# Nanobody variants against a CAP domain-containing protein

The target was a CAP domain-containing protein from Amylibacter sp. SFDW26.

Target sequence: MGCFFPSYADEVQDLTTLLNAERKAKGRKVLRVSDTLNVIAQKHAEDMVANGYFSHTGRDGSTLGKRMKRQGYKFCYAAENIASGQKTPEETMSSWRNSPGHNKNNLSRKSTEVGAGFAGQSMWVLVFGKPC

Starting nanobody, numbered sequentially along the chain: QVQLVESGGGLVQAGGSLRLSCAASGSISSNDIFGWYRQAPGKQRELVATIFAGGWTNYADSVKGRFTISRDNAKNTVYLQMNSLKPEDTAVYYCRHLDVINDDYIEYWGQGTQVTVSS

In silico complex, binder last:
Amino acid sequence: MGCFFPSYADEVQDLTTLLNAERKAKGRKVLRVSDTLNVIAQKHAEDMVANGYFSHTGRDGSTLGKRMKRQGYKFCYAAENIASGQKTPEETMSSWRNSPGHNKNNLSRKSTEVGAGFAGQSMWVLVFGKPC
Amino acid sequence: QVQLVESGGGLVQAGGSLRLSCAASGSISSNDIFGWYRQAPGKQRELVATIFAGGWTNYADSVKGRFTISRDNAKNTVYLQMNSLKPEDTAVYYCRHLDVINDDYIEYWGQGTQVTVSS
């Protein structure tokens, strides 16, 4: 079964575009959008919706790092932001901007790549990475 | 410490309706998630509906348009309105509560209530 989600591609693209605009405004390098990190983020968003939970720990007990390694992403830096309930990419970025821990991840100088996921009507994930 | 008590199950003819209730007591945080799950004989327990903090909801495809999850915060009670019931909806229905802490959770389950839909 191929994964094809054209309606969620717009929300994912908008989220990463907004992130990079904020990074540029703050003197950070923009992050490269990684197809692999998009898959990692999207699968976690889908897992949280399908299993009715909200956590950085997957339903199977997996950490972000384990989920990244499962997809063949060898990282020297990794971080994740999750959000539940916001209806638009703009609302989601605003919520993360106003949360110090999430904002630190959004603006980290350690990241070089990013992926985004969106599931249900309101589950959002950003995964940040730096490949080794 | 959360205790969950389900009620409202029973026997109903196909096409009928039931409303399940889940009364929650104990220390209930403002950042919690309720769900209804069901388990038919010989099958794995499956998620039916979720209501997240902030009130947004999600449904299994098999029940969309027929079931509605809702919450009365004054009574700390979660409901599942089940309309247009089918024999395949026959199962034990469980209420589940997640108390969300620092992007993690503590999970609580009720004892379940039987729903039987006759043809």
């Amino acid at each position: 079964m191929g994964c094809f989600f054209p309606s969620y591609a717009d929300e994912v693209q908008d989220l990463t575009t907004l992130l990079n605009a904020e990074r540029k405004a703050k003197g950070r390098k923009v992050l490269r959008v990684s197809d692999t990190l998009n898959v990692i983020a999207q699968k976690h968003a889908e897992d949280m919706v399908a299993n009715g939970y909200f956590s950085h720990t997957g339903r199977d007990g997996s950490t972000l790092g384990k989920r990244m390694k499962r997809q063949g992403y060898k990282f020297c830096y990794a971080a994740e932001n999750i959000a539940s309930g916001q209806k638009t990419p703009e609302e989601t970025m605003s919520s993360w901007r106003n949360s110090p821990g999430h904002n630190k991840n959004n603006l980290s100088r350690k990241s070089t790549e990013v992926g985004a996921g969106f599931a249900g009507q309101s589950m959002w994930v950003l995964v940040f990475g730096k490949p080794c | 410490q959360v205790q969950l008590v389900e009620s409202g199950g029973g026997l109903v003819q196909a096409g009928g309706s039931l409303r399940l209730s889940c009364a929650a007591s104990g220390s209930i945080s403002s950042n919690d998630i309720f769900g209804w799950y069901r388990q038919a004989p010989g099958k794995q327990r499956e998620l039916v509906a979720t209501i997240f903090a902030g009130g947004w909801t999600n449904y299994a495809d098999s029940v969309k348009g027929r079931f509605t999850i809702s919450r009365d915060n004054a009574k700390n009670t979660v409901y599942l309105q089940m309309n247009s019931l089918k024999p395949e909806d026959t199962a034990v229905y469980y209420c589940r509560h997640l108390d969300v802490i620092n992007d993690d959770y503590i999970e609580y389950w009720g004892q379940g209530t039987q729903v039987t839909v006759s043809s």

Every structure and outcome here came from computational prediction, and none was measured in a laboratory.

## L98F and E107Q

This variant enlarged the binder's L98 to an aromatic ring and removed the charge of E107, both in CDR3. The starting design could not be placed reliably on the target, so neither residue had known partners. The pair was predicted to be harmful. The variant's placement was just as uncertain, leaving no way to explain the result or separate the swaps.

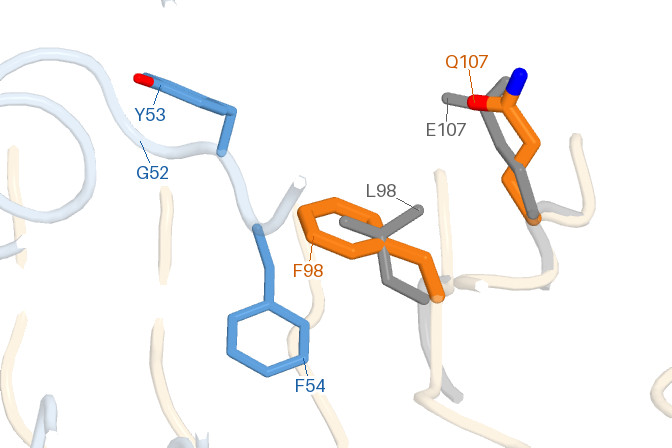
L98F and E107Q near target G52, Y53 and F54, with the old binder laid onto the new pose (old side chains gray, new ones orange, target residues blue). Each close-up shows one of several predicted models, with close polar atoms joined by dashes; the text counts only contacts that most of the models share.

## D104W

Tryptophan replaced the binder's D104, an acidic CDR3 residue whose contacts were likewise unknown. The variant was expected to be a weaker binder than the starting design. It too lacked a dependable position, so no interaction could be blamed.

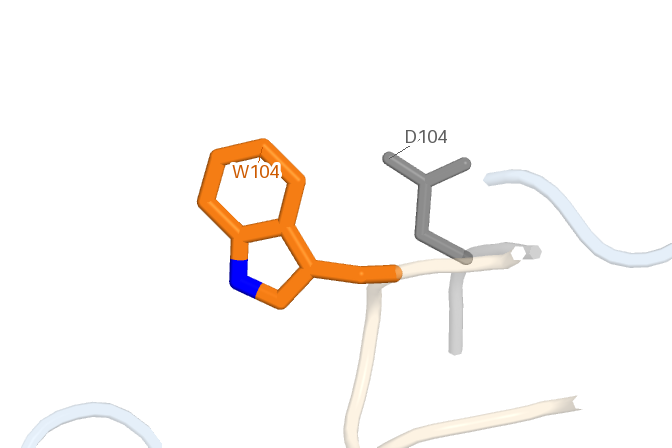
D104W, with the old binder laid onto the new pose and no target residue close enough to draw.

## D103L

The neighboring D103, also without established partners, became a hydrophobic leucine. This swap was expected to reduce affinity, although the binding geometry remained too doubtful to show why.

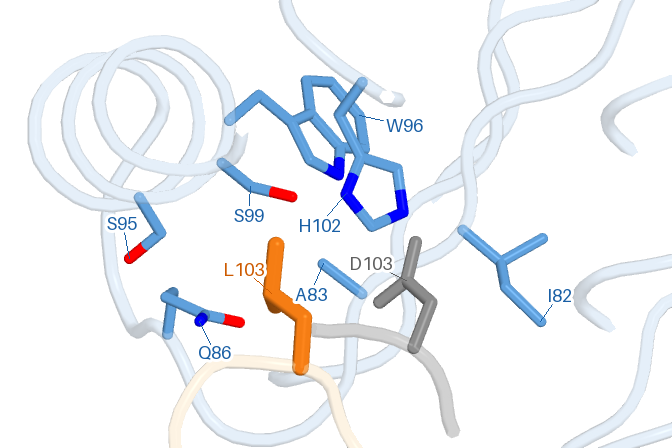
D103L near target I82, A83, Q86, S95, W96, S99 and H102, with the old binder laid onto the new pose.

## L98V

The binder's L98, whose surroundings were still undefined, was shortened to valine. The predicted effect was harmful, and the starting sequence remained the working design. With neither complex settled, the result said little about what this position needed.

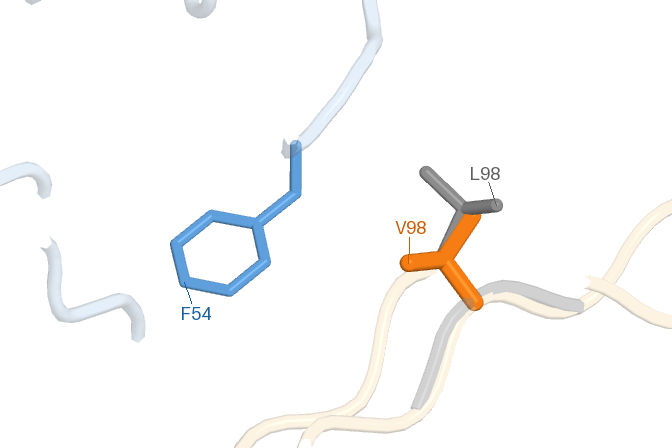
L98V near target F54, with the old binder laid onto the new pose.

## A53P

In CDR2, proline replaced the binder's A53, for which no contacts could be assigned. The swap was expected to enhance affinity greatly, and the variant became the working design.

The nanobody now took up a credible position on the target, with P53 just grazing target S84 and G85. So light a contact seemed unlikely to account for the gain. Proline restricts the backbone, and it may have held CDR2 in a shape that suited this surface.

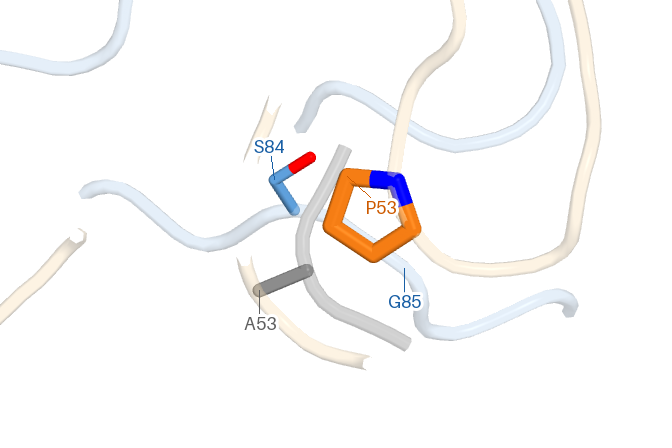
A53P beside target S84 and G85.

## N31I

The binder's N31, in CDR1, had no consistent partner on the target and was changed to isoleucine. A weaker binder was expected, and the swap was dropped. I31 found no lasting partner either, while binder D103 lost its contact with target F54. The added hydrophobic surface apparently earned nothing and may have disturbed the neighboring loop.

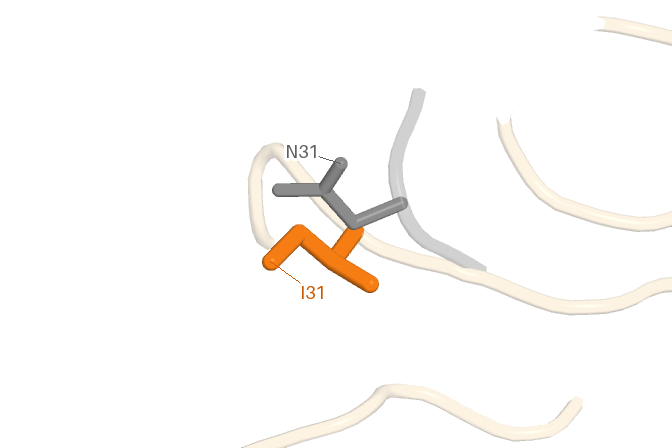
N31I, with no target residue close enough to draw.

## D103Y

Tyrosine replaced the binder's D103, which in the working design lay against target F54 and I82 and hydrogen-bonded to H56 and H102. The swap was predicted to be very harmful.

Y103 rested against target H56 and made a backbone hydrogen bond to S55, but the aspartate's hydrogen bonds were gone. Elsewhere, binder I33 gained contact with target F54 and binder W56 with target G85, while binder F52 and W56 both left target V49. The larger residue seemed to have shifted the binder, pulling the CDR2 aromatics off a hydrophobic partner.

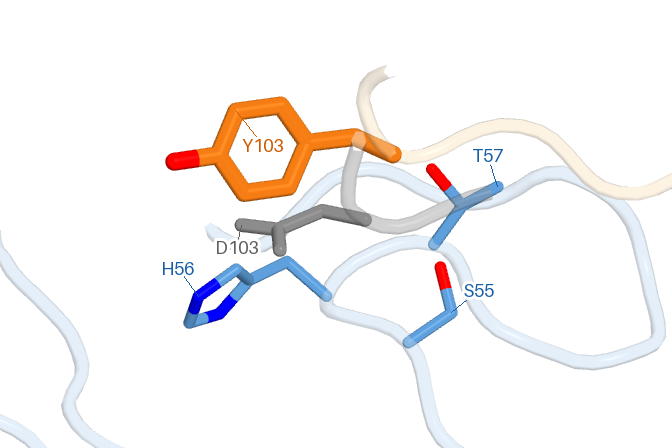
D103Y near target S55, H56 and T57, with the old binder laid onto the new pose.

## T50D and G54L

Two CDR2 swaps came together: aspartate for T50, which sat against target G52, and leucine for G54, which had no regular contact. The combination was expected to reduce affinity sharply. The binder could no longer be placed with confidence. Burying a charge against the target's backbone or adding bulk to the CDR2 turn could each have been costly, but this variant could not distinguish them.

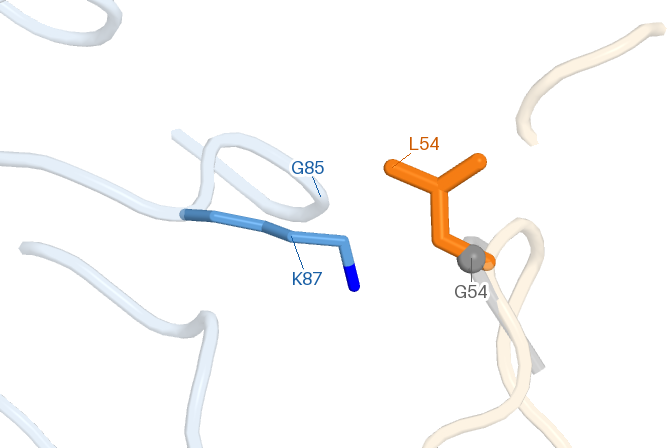
G54L near target G85 and K87, with the variant laid onto the earlier design's pose.

## Y105F

This swap removed the hydroxyl from the binder's Y105, a CDR3 residue lying against target Y53, F54 and S55. The variant was expected to be a much weaker binder.

F105 kept target Y53 and S55 but lost F54, as did binder D103. The hydroxyl may have helped position CDR3, although it had no identified hydrogen bond to the target, and the contacts did not fully explain so large an effect.

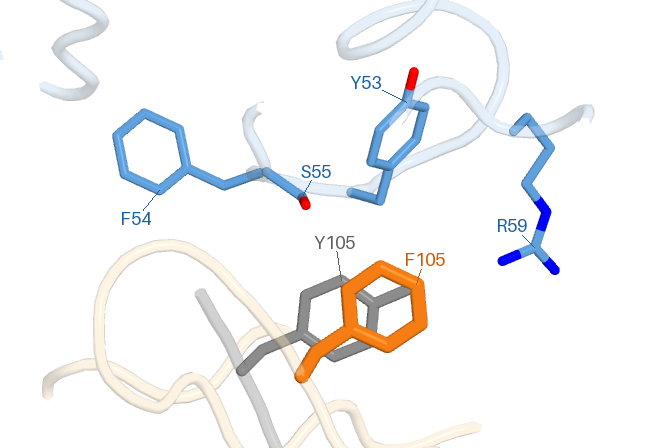
Y105F beside target Y53, F54, S55 and R59.

## I33V and G55D

The binder's I33, in CDR1 and touching target Y53, was trimmed to valine, while G55, a CDR2 residue with no stable contact, became aspartate. Together the swaps were predicted to be helpful, and both joined A53P in the working design.

V33 still touched target Y53, and D55 found no regular partner. Binder F52 gained target M48, and binder P53 settled against target F54 and formed a backbone hydrogen bond to S84. Meanwhile, binder D103 gave up target F54, H56 and I82. Closer seating of CDR2 plausibly outweighed those losses, but neither swap could be credited alone.

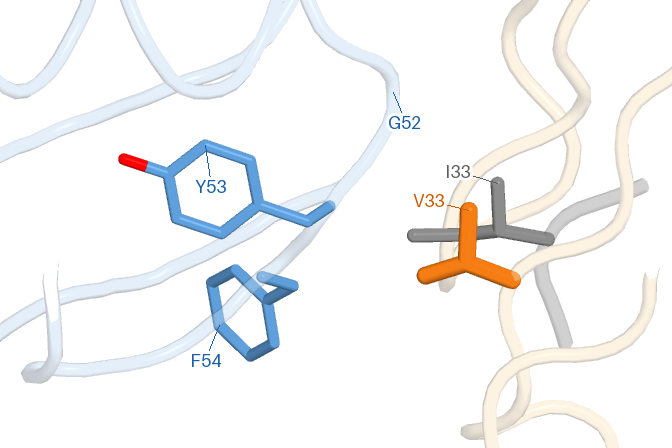
I33V beside target G52, Y53 and F54.

## G54H

Histidine replaced the binder's G54, which now brushed target S84 and G85. A large reduction in affinity was expected.

H54 formed a hydrogen bond to the backbone of target S84, but binder P53 lost its own bond to that residue. Binder F52 also left target M48 and V49 and picked up Y53. Accommodating a side chain at position 54 probably rearranged CDR2, at a cost the new bond could not repay.

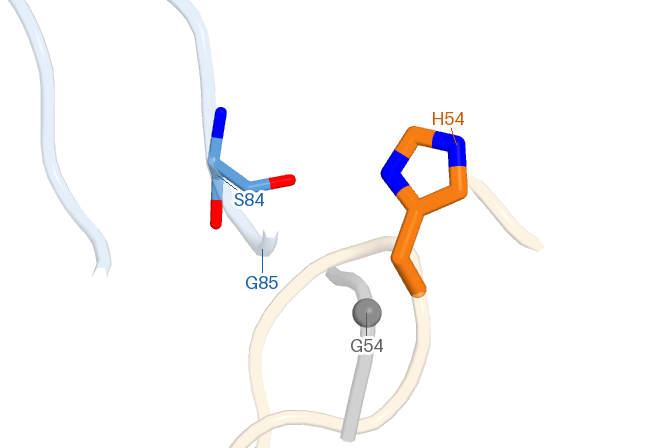
G54H beside target S84 and G85.

## P53S

The binder's P53 was in contact with target F54 and S84, with a backbone hydrogen bond to the latter, when it was swapped for serine. The change was predicted to be severely harmful. The complex became uncertain again, as it had been with alanine here. Serine could in principle have made the same backbone bond, so proline's rigidity and nonpolar ring were the likelier source of its advantage.

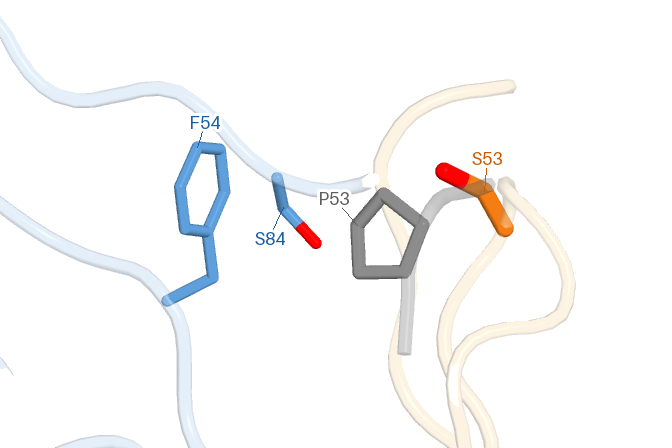
P53S near target F54 and S84, with the variant laid onto the earlier design's pose.

## V33Y

The binder's V33, which rested on target Y53, was enlarged to tyrosine. The expectation was a far weaker binder. No reliable arrangement emerged, so any reason was tentative. Both isoleucine and valine had fitted here, suggesting room for a compact aliphatic group but not for a long aromatic one.

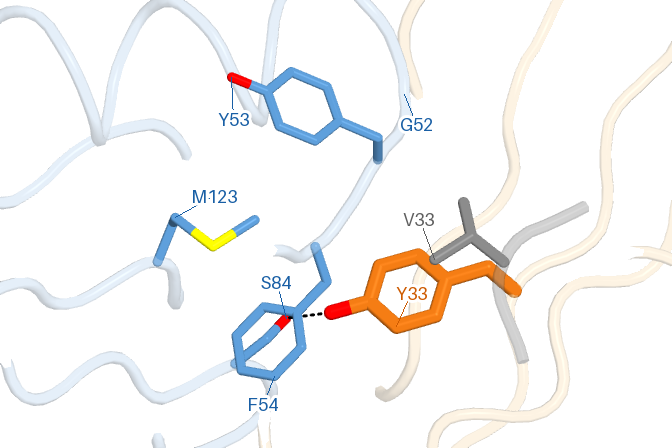
V33Y near target G52, Y53, F54, S84 and M123.

## G54Y

Tyrosine was tried in place of the binder's G54 and its faint contact with target S84 and G85. This swap was expected to reduce affinity substantially. Despite its size, Y54 only skimmed the same residues. The contacts offered no clear explanation, though the turn may have depended on backbone angles that glycine adopts most easily.

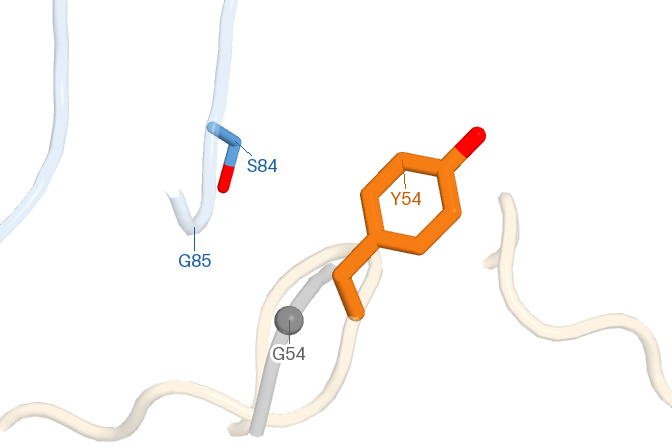
G54Y beside target S84 and G85.

## L98N

The binder's L98, now lying against target Y53, became asparagine, which is similar in size but polar. The swap was expected to enhance affinity and was carried into the working design.

N98 kept the contact with target Y53 and added a hydrogen bond to the backbone of G52. Binder N31 also reached target F54, while binder D103 lost a backbone hydrogen bond to target T57. The amide probably satisfied an exposed backbone group, which the leucine, valine and phenylalanine side chains could not do. The latter two, however, had been tried only before the complex was well defined.

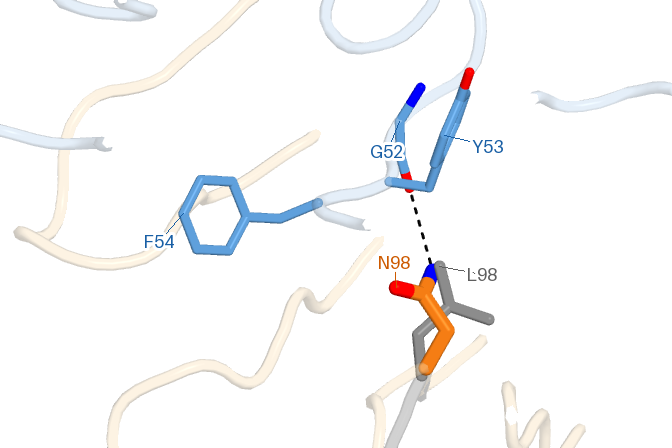
L98N beside target G52, Y53 and F54.

## V33R and T50D

Charged residues replaced the binder's V33, which touched target Y53, and T50, which touched target G52. The pair was predicted to be strongly harmful, and the working design stayed as it was.

The variant had no trustworthy position on the target. Both sites lay against an uncharged loop, where burying either charge could have been unfavorable. T50D had now appeared in two poor variants, but never alone, so its share remained unknown.

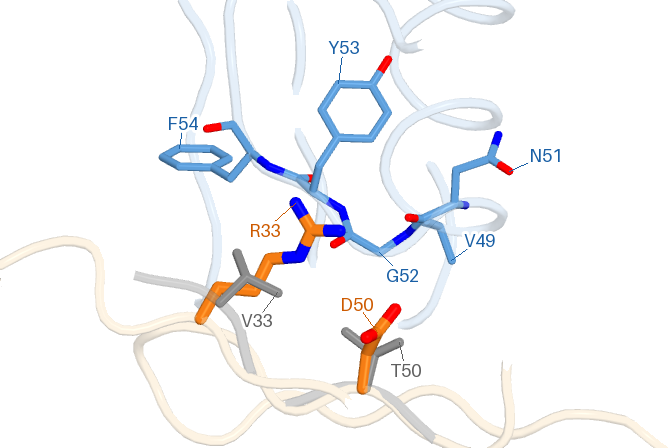
V33R and T50D near target V49, N51, G52, Y53 and F54, with the variant laid onto the earlier design's pose.

## G54S

Serine added only a small side chain to the binder's G54, still in glancing contact with target S84 and G85. The variant was expected to be a much weaker binder, and its placement became unreliable. Since serine fared poorly along with histidine and tyrosine, bulk alone was an unlikely cause. A need for glycine's backbone freedom fitted all of them, as well as the paired leucine swap.

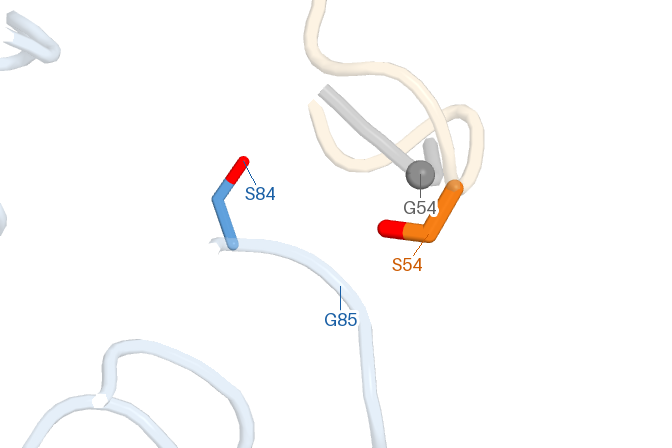
G54S beside target S84 and G85.

## The resulting design and what this target wants

The best design carried I33V, A53P, G55D and L98N. It had a confidently modelled interface and was expected to be a much stronger binder than the start.

Final sequence: QVQLVESGGGLVQAGGSLRLSCAASGSISSNDVFGWYRQAPGKQRELVATIFPGDWTNYADSVKGRFTISRDNAKNTVYLQMNSLKPEDTAVYYCRHNDVINDDYIEYWGQGTQVTVSS

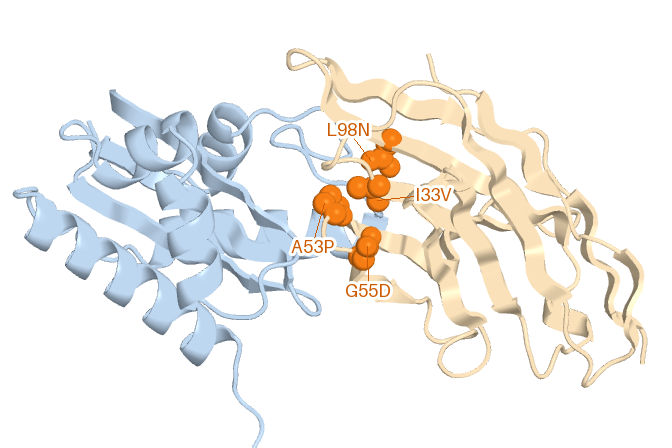
The whole final complex, with the target pale blue, the binder pale orange and the side chains that differ from the start as orange spheres.

The predictions favored an interface built around CDR2 and its aromatic side chains. Binder F52 covered target M48, V49, G52 and M123, while binder W56 lay across V49 and the G120 to M123 segment and hydrogen-bonded to S84. Binder T57 added a backbone hydrogen bond to target Q121, and binder N58 and framework L47 touched target V49 and N51, respectively. None of these binder positions was varied, so their importance was inferred from contacts.

The clearest preferences were for a rigid proline at binder position 53, against target F54 and S84, and for glycine at position 54. Along the target's N51 to S55 stretch, the predictions favored hydrogen-bond donors facing the backbone, as supplied by binder R96 and N98. Compact, uncharged residues lined the rest: binder T50 on target G52, V33 on Y53, N31 on F54 and V100 on S55.

The predictions argued against replacing binder P53 or G54, putting a large side chain at position 33, or pulling F52 and W56 away from target V49. Charges at positions 33 and 50 looked unfavorable too, though they were tried only in pairs of swaps. Binder D103 and Y105 were not among the final contacts, yet replacing either had been predicted to be harmful in earlier designs, which favored keeping both.